A nanobody against an Alcanivorax AAA family ATPase

A methionine at the very beginning of the target chain marked this site, where the protein's two ends lay near strands and loops bearing small or hydrophobic side chains. The target was an AAA family ATPase from Alcanivorax, and the binder was a nanobody. All structures and binding outcomes here were computed, with no affinity measurements behind them.

Target sequence: MAELYAFAGLPGVGKTTLAIALAQRTGATYLRVDAVEQGLRNTCGLAIHAEGYELAAYMATDCLKQGLSVICDSCNTVAASRVGWQQAADAAGAACINIEVICSDAEEHRRRVVARTSSLPGLIVPTWSAVQAREYETWSVPVIRIDTAGRPAQACSEELFANLGV

Starting nanobody: EVQLVESGGGLVQAGGSLRLSCAASGRTSSINSMGWFRQAPGKERTFVARIWKKIELEYYADSVKGRFTISRDNAKNTVYLQMNSLKPEDTAIYYCAARKVGNTRAYFDYWGQGTQVTVSS

This is the structural model for those sequences.
């Protein structure tokens, strides 16, 4: 049975690093909502609201129906997106495993946000004030939490793999 | 290696209940998740329910949601399937399956021999 891995986390917490590590470990299809959104802007000239999440969810369901596990890399900070990932997995008869990545050291988190650059052409990375203002709802469903504060990426990814049994 | 043994099957009237058990033995520390599948006469084996060992997650096929509940007792290395509001369509051989730690593919590594559930109308 294929699985949907739904990542969540504010910009700068190390979420994408762990999502990529999981993709490399498992061979699961990696879908990055920022990349979908930027592609839509570049190709179609759209003012993006939910279209990146909606398109990525559509693609995730299609992959899952083919027996391919999927990693959904997005901030995923509100119930609307979290329900969307659950619904995409349900449509394919696949489990949705939620993975929250945090950085509990606020100064370390700030330094990471300020130092960030983007590998996606045209994508503008958020400021620390934008990250601090970001809506982040509490979780109402089970979630695996990985705290990256004070820890190297390899230790965090090994913990994630152990929790998932991969 | 892991061995899985199902029990609790039988004959029951429509609307009744049964509880299946699946006891795991051997290298049970290698189990990441366990689940139930079923095979009706002349049909392919289909998924019923799955429970993870280390995370708080259960997953059900649409056809059994709200009627069946999967649970585990880690101390006994046993997984249960509580089947309520049984229908004739639930008649099948029920198989326990386990997926091992480190398996990154979409299949289950270990299978039991199955237990018959027959729901009469």
């Amino acid at each position: 049975m294929a699985e949907l891995y739904a990542f969540a986390g504010l910009p700068g917490v190390g979420k994408t690093t762990l999502a990529i590590a999981l993709a490399q470990r498992t061979g699961a299809t990696y879908l990055r909502v920022d990349a979908v959104e930027q592609g839509l802007r570049n190709t179609c000239g759209l003012a993006i609201h939910a279209e990146g999440y909606e398109l990525a969810a559509y693609m995730a369901t299609d992959c899952l129906k083919q027996g391919l596990s999927v990693i959904c890399d997005s901030c995923n900070t509100v119930a609307a997106s979290r329900v969307g990932w659950q619904q995409a997995a349900d449509a394919a008869g696949a489990a949705c495993i939620n993975i929250e990545v945090i950085c509990s050291d606020a100064e370390e988190h700030r330094r990471r946000v300020v130092a960030r650059t983007s590998s996606l052409p045209g994508l503008i990375v958020p400021t620390w004030s934008a990250v601090q203002a970001r809506e982040y709802e509490t979780w109402s469903v089970p979630v695996i939490r990985i705290d990256t504060a004070g820890r190297p990426a390899q230790a965090c990814s090994e913990e994630l793999f152990a929790n998932l049994g991969v | 290696e892991v061995q899985l043994v199902e029990s609790g099957g039988g004959l029951v009237q429509a609307g009744g209940s049964l509880r299946l058990s699946c006891a795991a033995s051997g290298r049970t520390s290698s189990i990441n998740s366990m689940g139930w599948f079923r095979q009706a006469p002349g049909k392919e084996r289909t998924f019923v329910a799955r429970i993870w060992k280390k995370i708080e997650l259960e997953y059900y096929a649409d056809s059994v949601k709200g009627r069946f509940t999967i649970s585990r007792d880690n101390a006994k290395n046993t997984v249960y399937l509580q089947m309520n509001s049984l229908k004739p369509e639930d008649t099948a051989i029920y198989y326990c399956a386990a997926r091992k730690v480190g398996n990154t593919r979409a299949y289950f590594d270990y299978w039991g021999q199955g237990t018959q559930v027959t729901v009469s109308s």

Numbering runs sequentially along each chain and follows no antibody scheme. At the start, the binder's second binding loop, CDR2, lay against target Ala95, Ile97 and Ile144, while CDR3 reached both chain ends. Each candidate was made from the best design so far, called the parent, and compared with it.

Candidate 1 combined S33D in CDR1 with Y59I in CDR2. Ser33 had no lasting contact, while Tyr59 lay against target Met1 and Gly93 through Ala95 and hydrogen-bonded to the Ala94 backbone. At first pass, the pair seemed to help predicted binding greatly, and both edits were kept. Asp33 grazed target Leu164, and Ile59 brushed Ala95 through Ile97. The nanobody shifted, bringing framework Thr46 and Phe47 against target Gly93, with Phe47 making a backbone hydrogen bond. Removing the bulky ring may have let the framework settle there, although neither edit was tested alone.

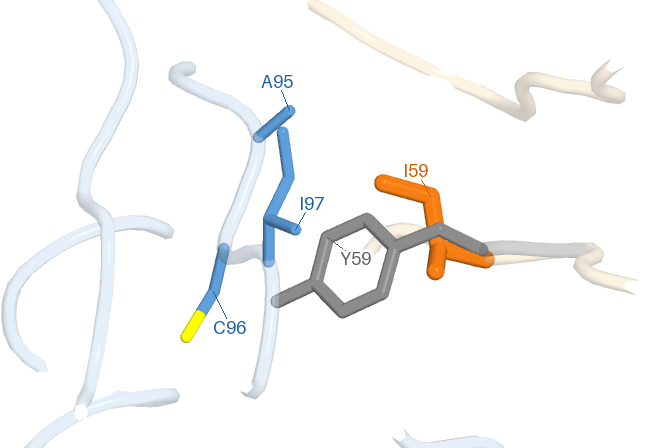
Y59I near target Ala95, Cys96 and Ile97, with the old side chain gray, the new one orange and target residues blue. Each close-up shows one of several predicted models, with close polar atoms joined by dashes; the description keeps to bonds found in a majority of the models.

Candidate 2 paired I55V in CDR2 with R99V in CDR3. Ile55 rested on target Ile144 and Asn163, and Arg99 hydrogen-bonded to the backbone of Leu164 and Gly165. The pair was a large predicted loss for binding and was dropped. No reliable placement emerged. Both side chains were shorter, and valine cannot donate arginine's side-chain hydrogen bonds, so either edit could have been responsible.

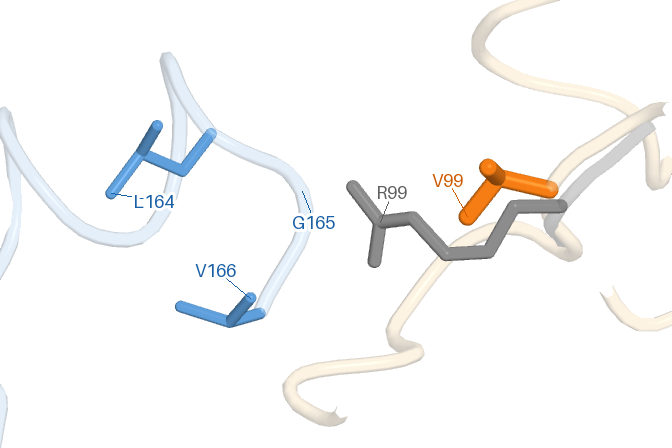
R99V overlaid near target Leu164, Gly165 and Val166.

Candidate 3 introduced M34V in CDR1 and Y107T in CDR3. Met34 made no steady contact, and Tyr107 only skimmed target Met1. These edits were expected to raise affinity for the target, and both entered the parent. Val34 still stood apart from the target, and Thr107 still skimmed Met1. The contacts did not explain the gain.

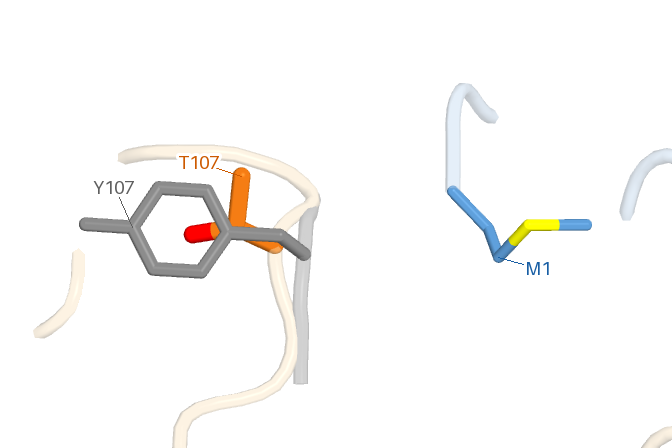
Y107T beside target Met1.

Candidate 4 reversed an earlier edit with D33S and added V101E in CDR3. Asp33 had lightly touched target Leu164, and Val101 had done the same at Gly165. Carrying both edits, the binder was improved in modelled binding and became the parent. Ser33 had no steady partner, and Glu101 grazed target Ala162 and Gly165. Binder Arg99 traded its bond to Leu164 for a salt bridge with target Glu3, while binder Asn103 gained a backbone bond to Gly165. The benefit probably came through these neighbors, since the edited residues themselves touched so little.

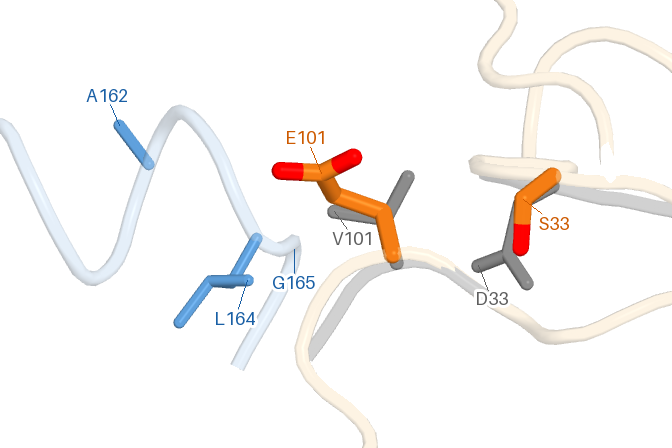
V101E and D33S near target Ala162, Leu164 and Gly165.

Candidate 5 made L57I and E58D in CDR2. Leu57 sat on target Pro142 and Ile144, and Glu58 brushed Pro142. On a quick pass, the pair seemed binding-neutral in the prediction, so the parent stayed. Ile57 and Asp58 reproduced the old contacts. This hydrophobic patch apparently accepted either branching of a medium-sized aliphatic side chain.

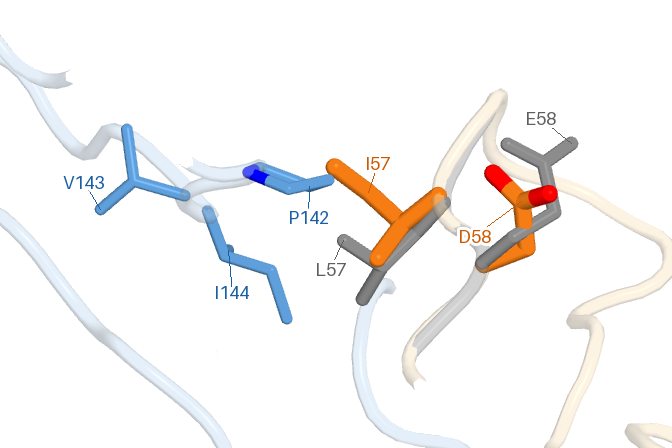
L57I and E58D beside target Pro142, Val143 and Ile144.

Candidate 6 placed R99F and G102Q in CDR3. Arg99 formed the salt bridge with target Glu3, and Gly102 bonded backbone to backbone with Gly165. Together they were a severe loss for computed binding and were discarded. The nanobody moved, and neither new residue found a steady partner. Binder Thr104 left target Val166, and binder Ala106 lost its backbone bond to Met1. Phenylalanine offered no charge to Glu3, and glutamine may have crowded a turn suited to glycine.

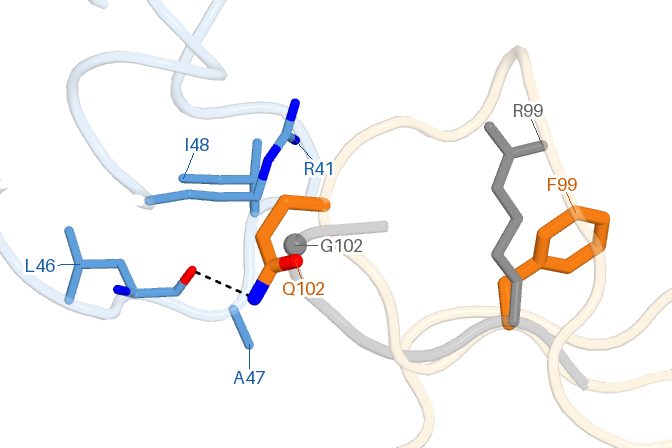
G102Q and R99F in an overlay showing target Arg41, Leu46, Ala47 and Ile48.

Candidate 7 combined W52I and L57W in CDR2. Trp52 covered target Ile97, and Leu57 lay on Pro142 and Ile144. The edits were expected to lower affinity sharply and were not kept. The model could not place this binder with confidence. Moving the large ring within the loop plausibly left a gap at one position and too much bulk at the other.

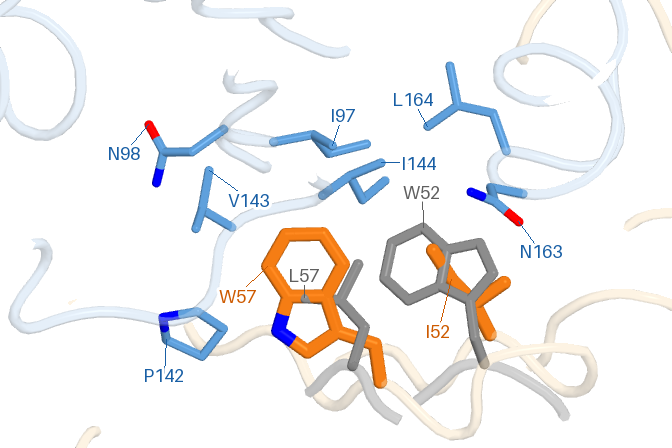
L57W and W52I near target Ile97, Pro142 and Ile144.

Candidate 8 paired W52L with R99H, changing the residues that met target Ile97 and Glu3, respectively. With these edits, the binder was badly impaired in predicted binding, and the parent stood. No dependable pose was found. Leucine has less packing surface than tryptophan, and histidine is shorter than arginine and mostly uncharged at neutral pH, so both contacts may have suffered.

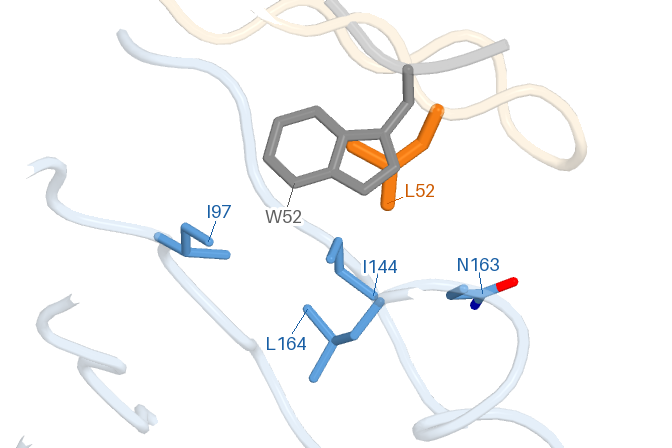
W52L near target Ile97, Ile144, Asn163 and Leu164.

Candidate 9 made E58Y and I59M in CDR2. Glu58 grazed target Pro142, and Ile59 lightly touched Ala95 through Ile97. A first look at the prediction suggested that the pair hurt binding greatly, and it was set aside. Tyr58 found no partner, while Met59 lay against target Met1 and Gly93 through Ala95, much as the original tyrosine had. The pose shifted, pulling binder Thr46 off Gly93. Closer packing at position 59 may therefore have come at the framework's expense.

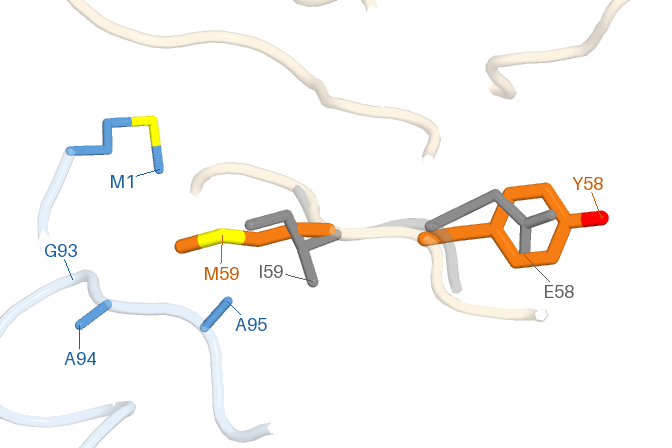
I59M and E58Y in an overlay showing target Met1, Gly93, Ala94 and Ala95.

Candidate 10 joined N32V in CDR1 to W52M. Asn32 rested against target Gly165, and Trp52 against Ile97. The pair was a heavy predicted loss for binding and was dropped. Val32 only brushed Gly165, though Met52 still reached Ile97. Despite new contacts elsewhere, CDR3 lost backbone bonds to target Gly165 and Met1, along with its packing on Val166. The old side chains may have helped position that loop as well as touching the target.

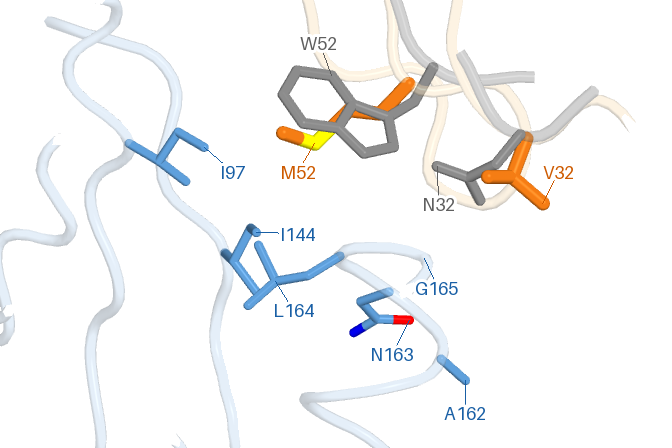
W52M and N32V near target Ile97, Leu164 and Gly165.

Candidate 11 introduced I59R in CDR2 and T104Q in CDR3. Ile59 skimmed target Ala95 through Ile97, and Thr104 nestled against Arg25 and Val166. These edits were expected to reduce affinity greatly, so neither was retained. No trustworthy placement resulted. A long, charged side chain may have suited the nonpolar strand poorly, or glutamine may have overfilled threonine's space.

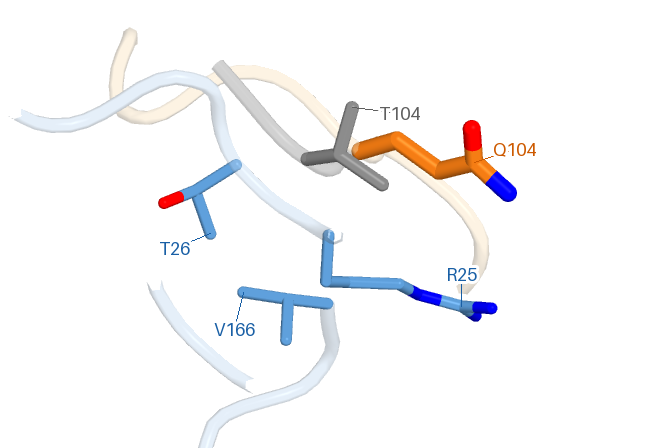
T104Q overlaid near target Arg25, Thr26 and Val166.

Candidate 12 combined I55L with G102T. Ile55 spanned target Ile144 and Asn163, and Gly102 made its backbone bond to Gly165. Carrying the pair, the binder was far weaker than the parent in modelled binding and was discarded. Leu55 kept only Asn163, and Thr102 merely grazed Gly165 and Val166. New hydrogen bonds to the target's last helix accompanied the loss of CDR3's Met1 bond and Val166 packing. Position 55 may have needed isoleucine's shape, and a side chain at 102 may again have disturbed the turn.

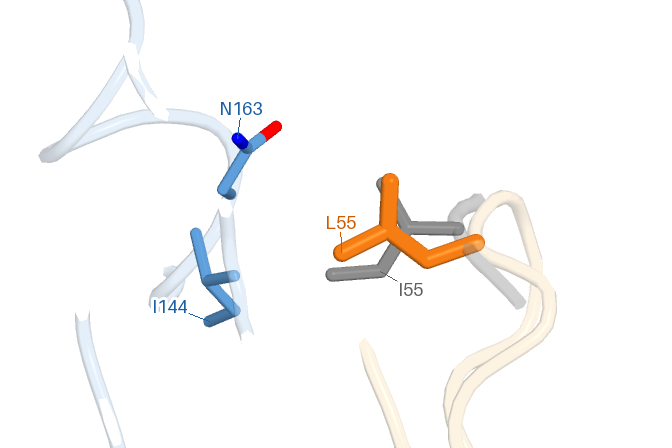
I55L beside target Ile144 and Asn163.

Candidate 13 made I59D and N103D. Ile59 bordered target Ala95 through Ile97, and Asn103 bonded through its backbone to Gly165. At first pass, the pair seemed to hurt predicted binding severely, and the parent remained. Asp59 brushed target Cys96 and Ile97, while Asp103 only grazed Gly165 and Val166. CDR3 again lost its Met1 bond and Val166 packing. Negative charge may have been unwelcome beside the nonpolar strand or near the target's terminal carboxylate.

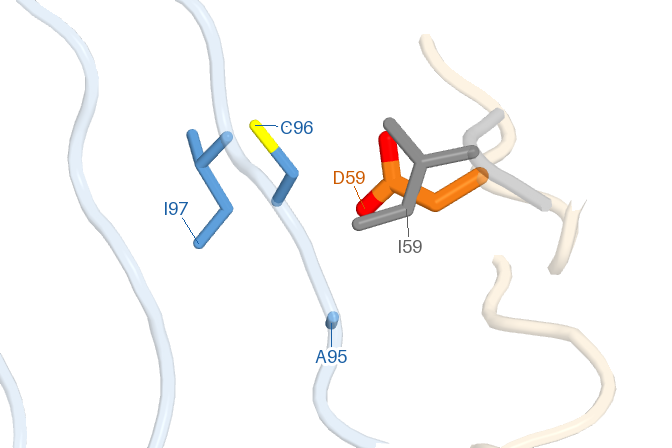
I59D beside target Ala95, Cys96 and Ile97.

Candidate 14 put R99Y and E101F into CDR3. Arg99 paired with target Glu3, and Glu101 skimmed Ala162 and Gly165. The edits were a large loss for computed binding and were rejected. The pose was too uncertain to read. Like the other replacements at 99, tyrosine lacked arginine's flexible, positively charged reach, though Phe101 could also have contributed.

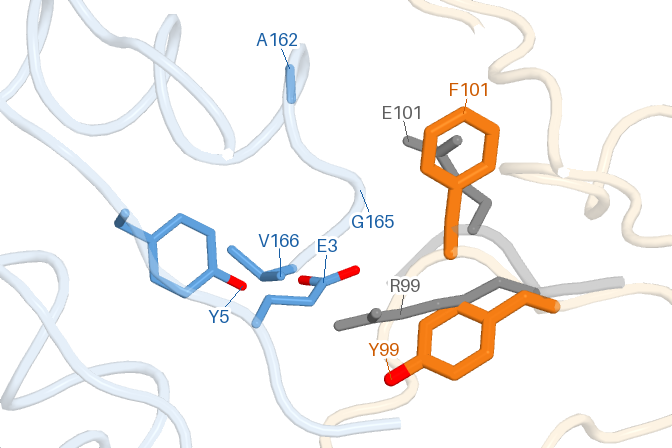
R99Y and E101F near target Glu3, Tyr5, Ala162 and Gly165.

Candidate 15 combined L57W with I59Y, restoring the original tyrosine. Leu57 sat on target Pro142 and Ile144, and Ile59 brushed Ala95 through Ile97. The pair was expected to lower affinity steeply and was not adopted. No convincing pose emerged. Two large rings may have kept CDR2 from seating as it did in the parent.

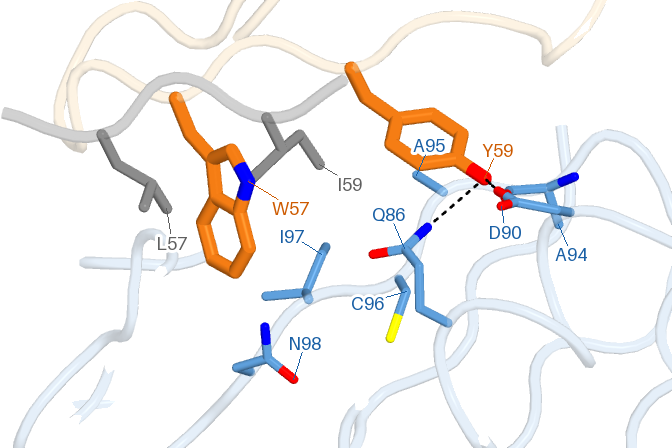
L57W and I59Y near target Ala94, Ala95, Cys96 and Ile97.

The best design was candidate 4, carrying M34V, Y59I, V101E and Y107T. Its predicted binding was far better than the start's, and its interface was modelled with confidence.

Final nanobody: EVQLVESGGGLVQAGGSLRLSCAASGRTSSINSVGWFRQAPGKERTFVARIWKKIELEIYADSVKGRFTISRDNAKNTVYLQMNSLKPEDTAIYYCAARKEGNTRATFDYWGQGTQVTVSS

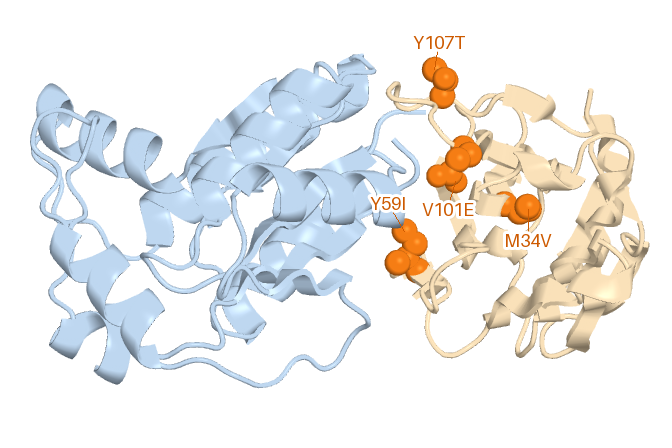
The final complex, with the target pale blue, the binder pale orange and side chains that differ from the start as orange spheres.

The predictions favored a binder that held both ends of the target chain. Binder Arg50 and Arg99 supplied positive charge to target Glu3. Gly102 and Asn103 bonded through their backbones to target Gly165, as Ala106 did to Met1, while compact Thr104 fitted against Arg25 and Val166.

On the hydrophobic surface, the predictions favored binder Trp52 over target Ile97, Ile55 against Ile144, and leucine or isoleucine at 57 against Pro142 and Ile144. Isoleucine at 59 appeared to leave room for framework Thr46 and Phe47 at target Gly93.

The edits to avoid were replacing Arg99 or Trp52, adding a side chain at 102, placing tryptophan at 57, and making 59 long, aromatic or charged. Because every edit came with a partner, these preferences remain inferences, best supported where different pairs fared alike.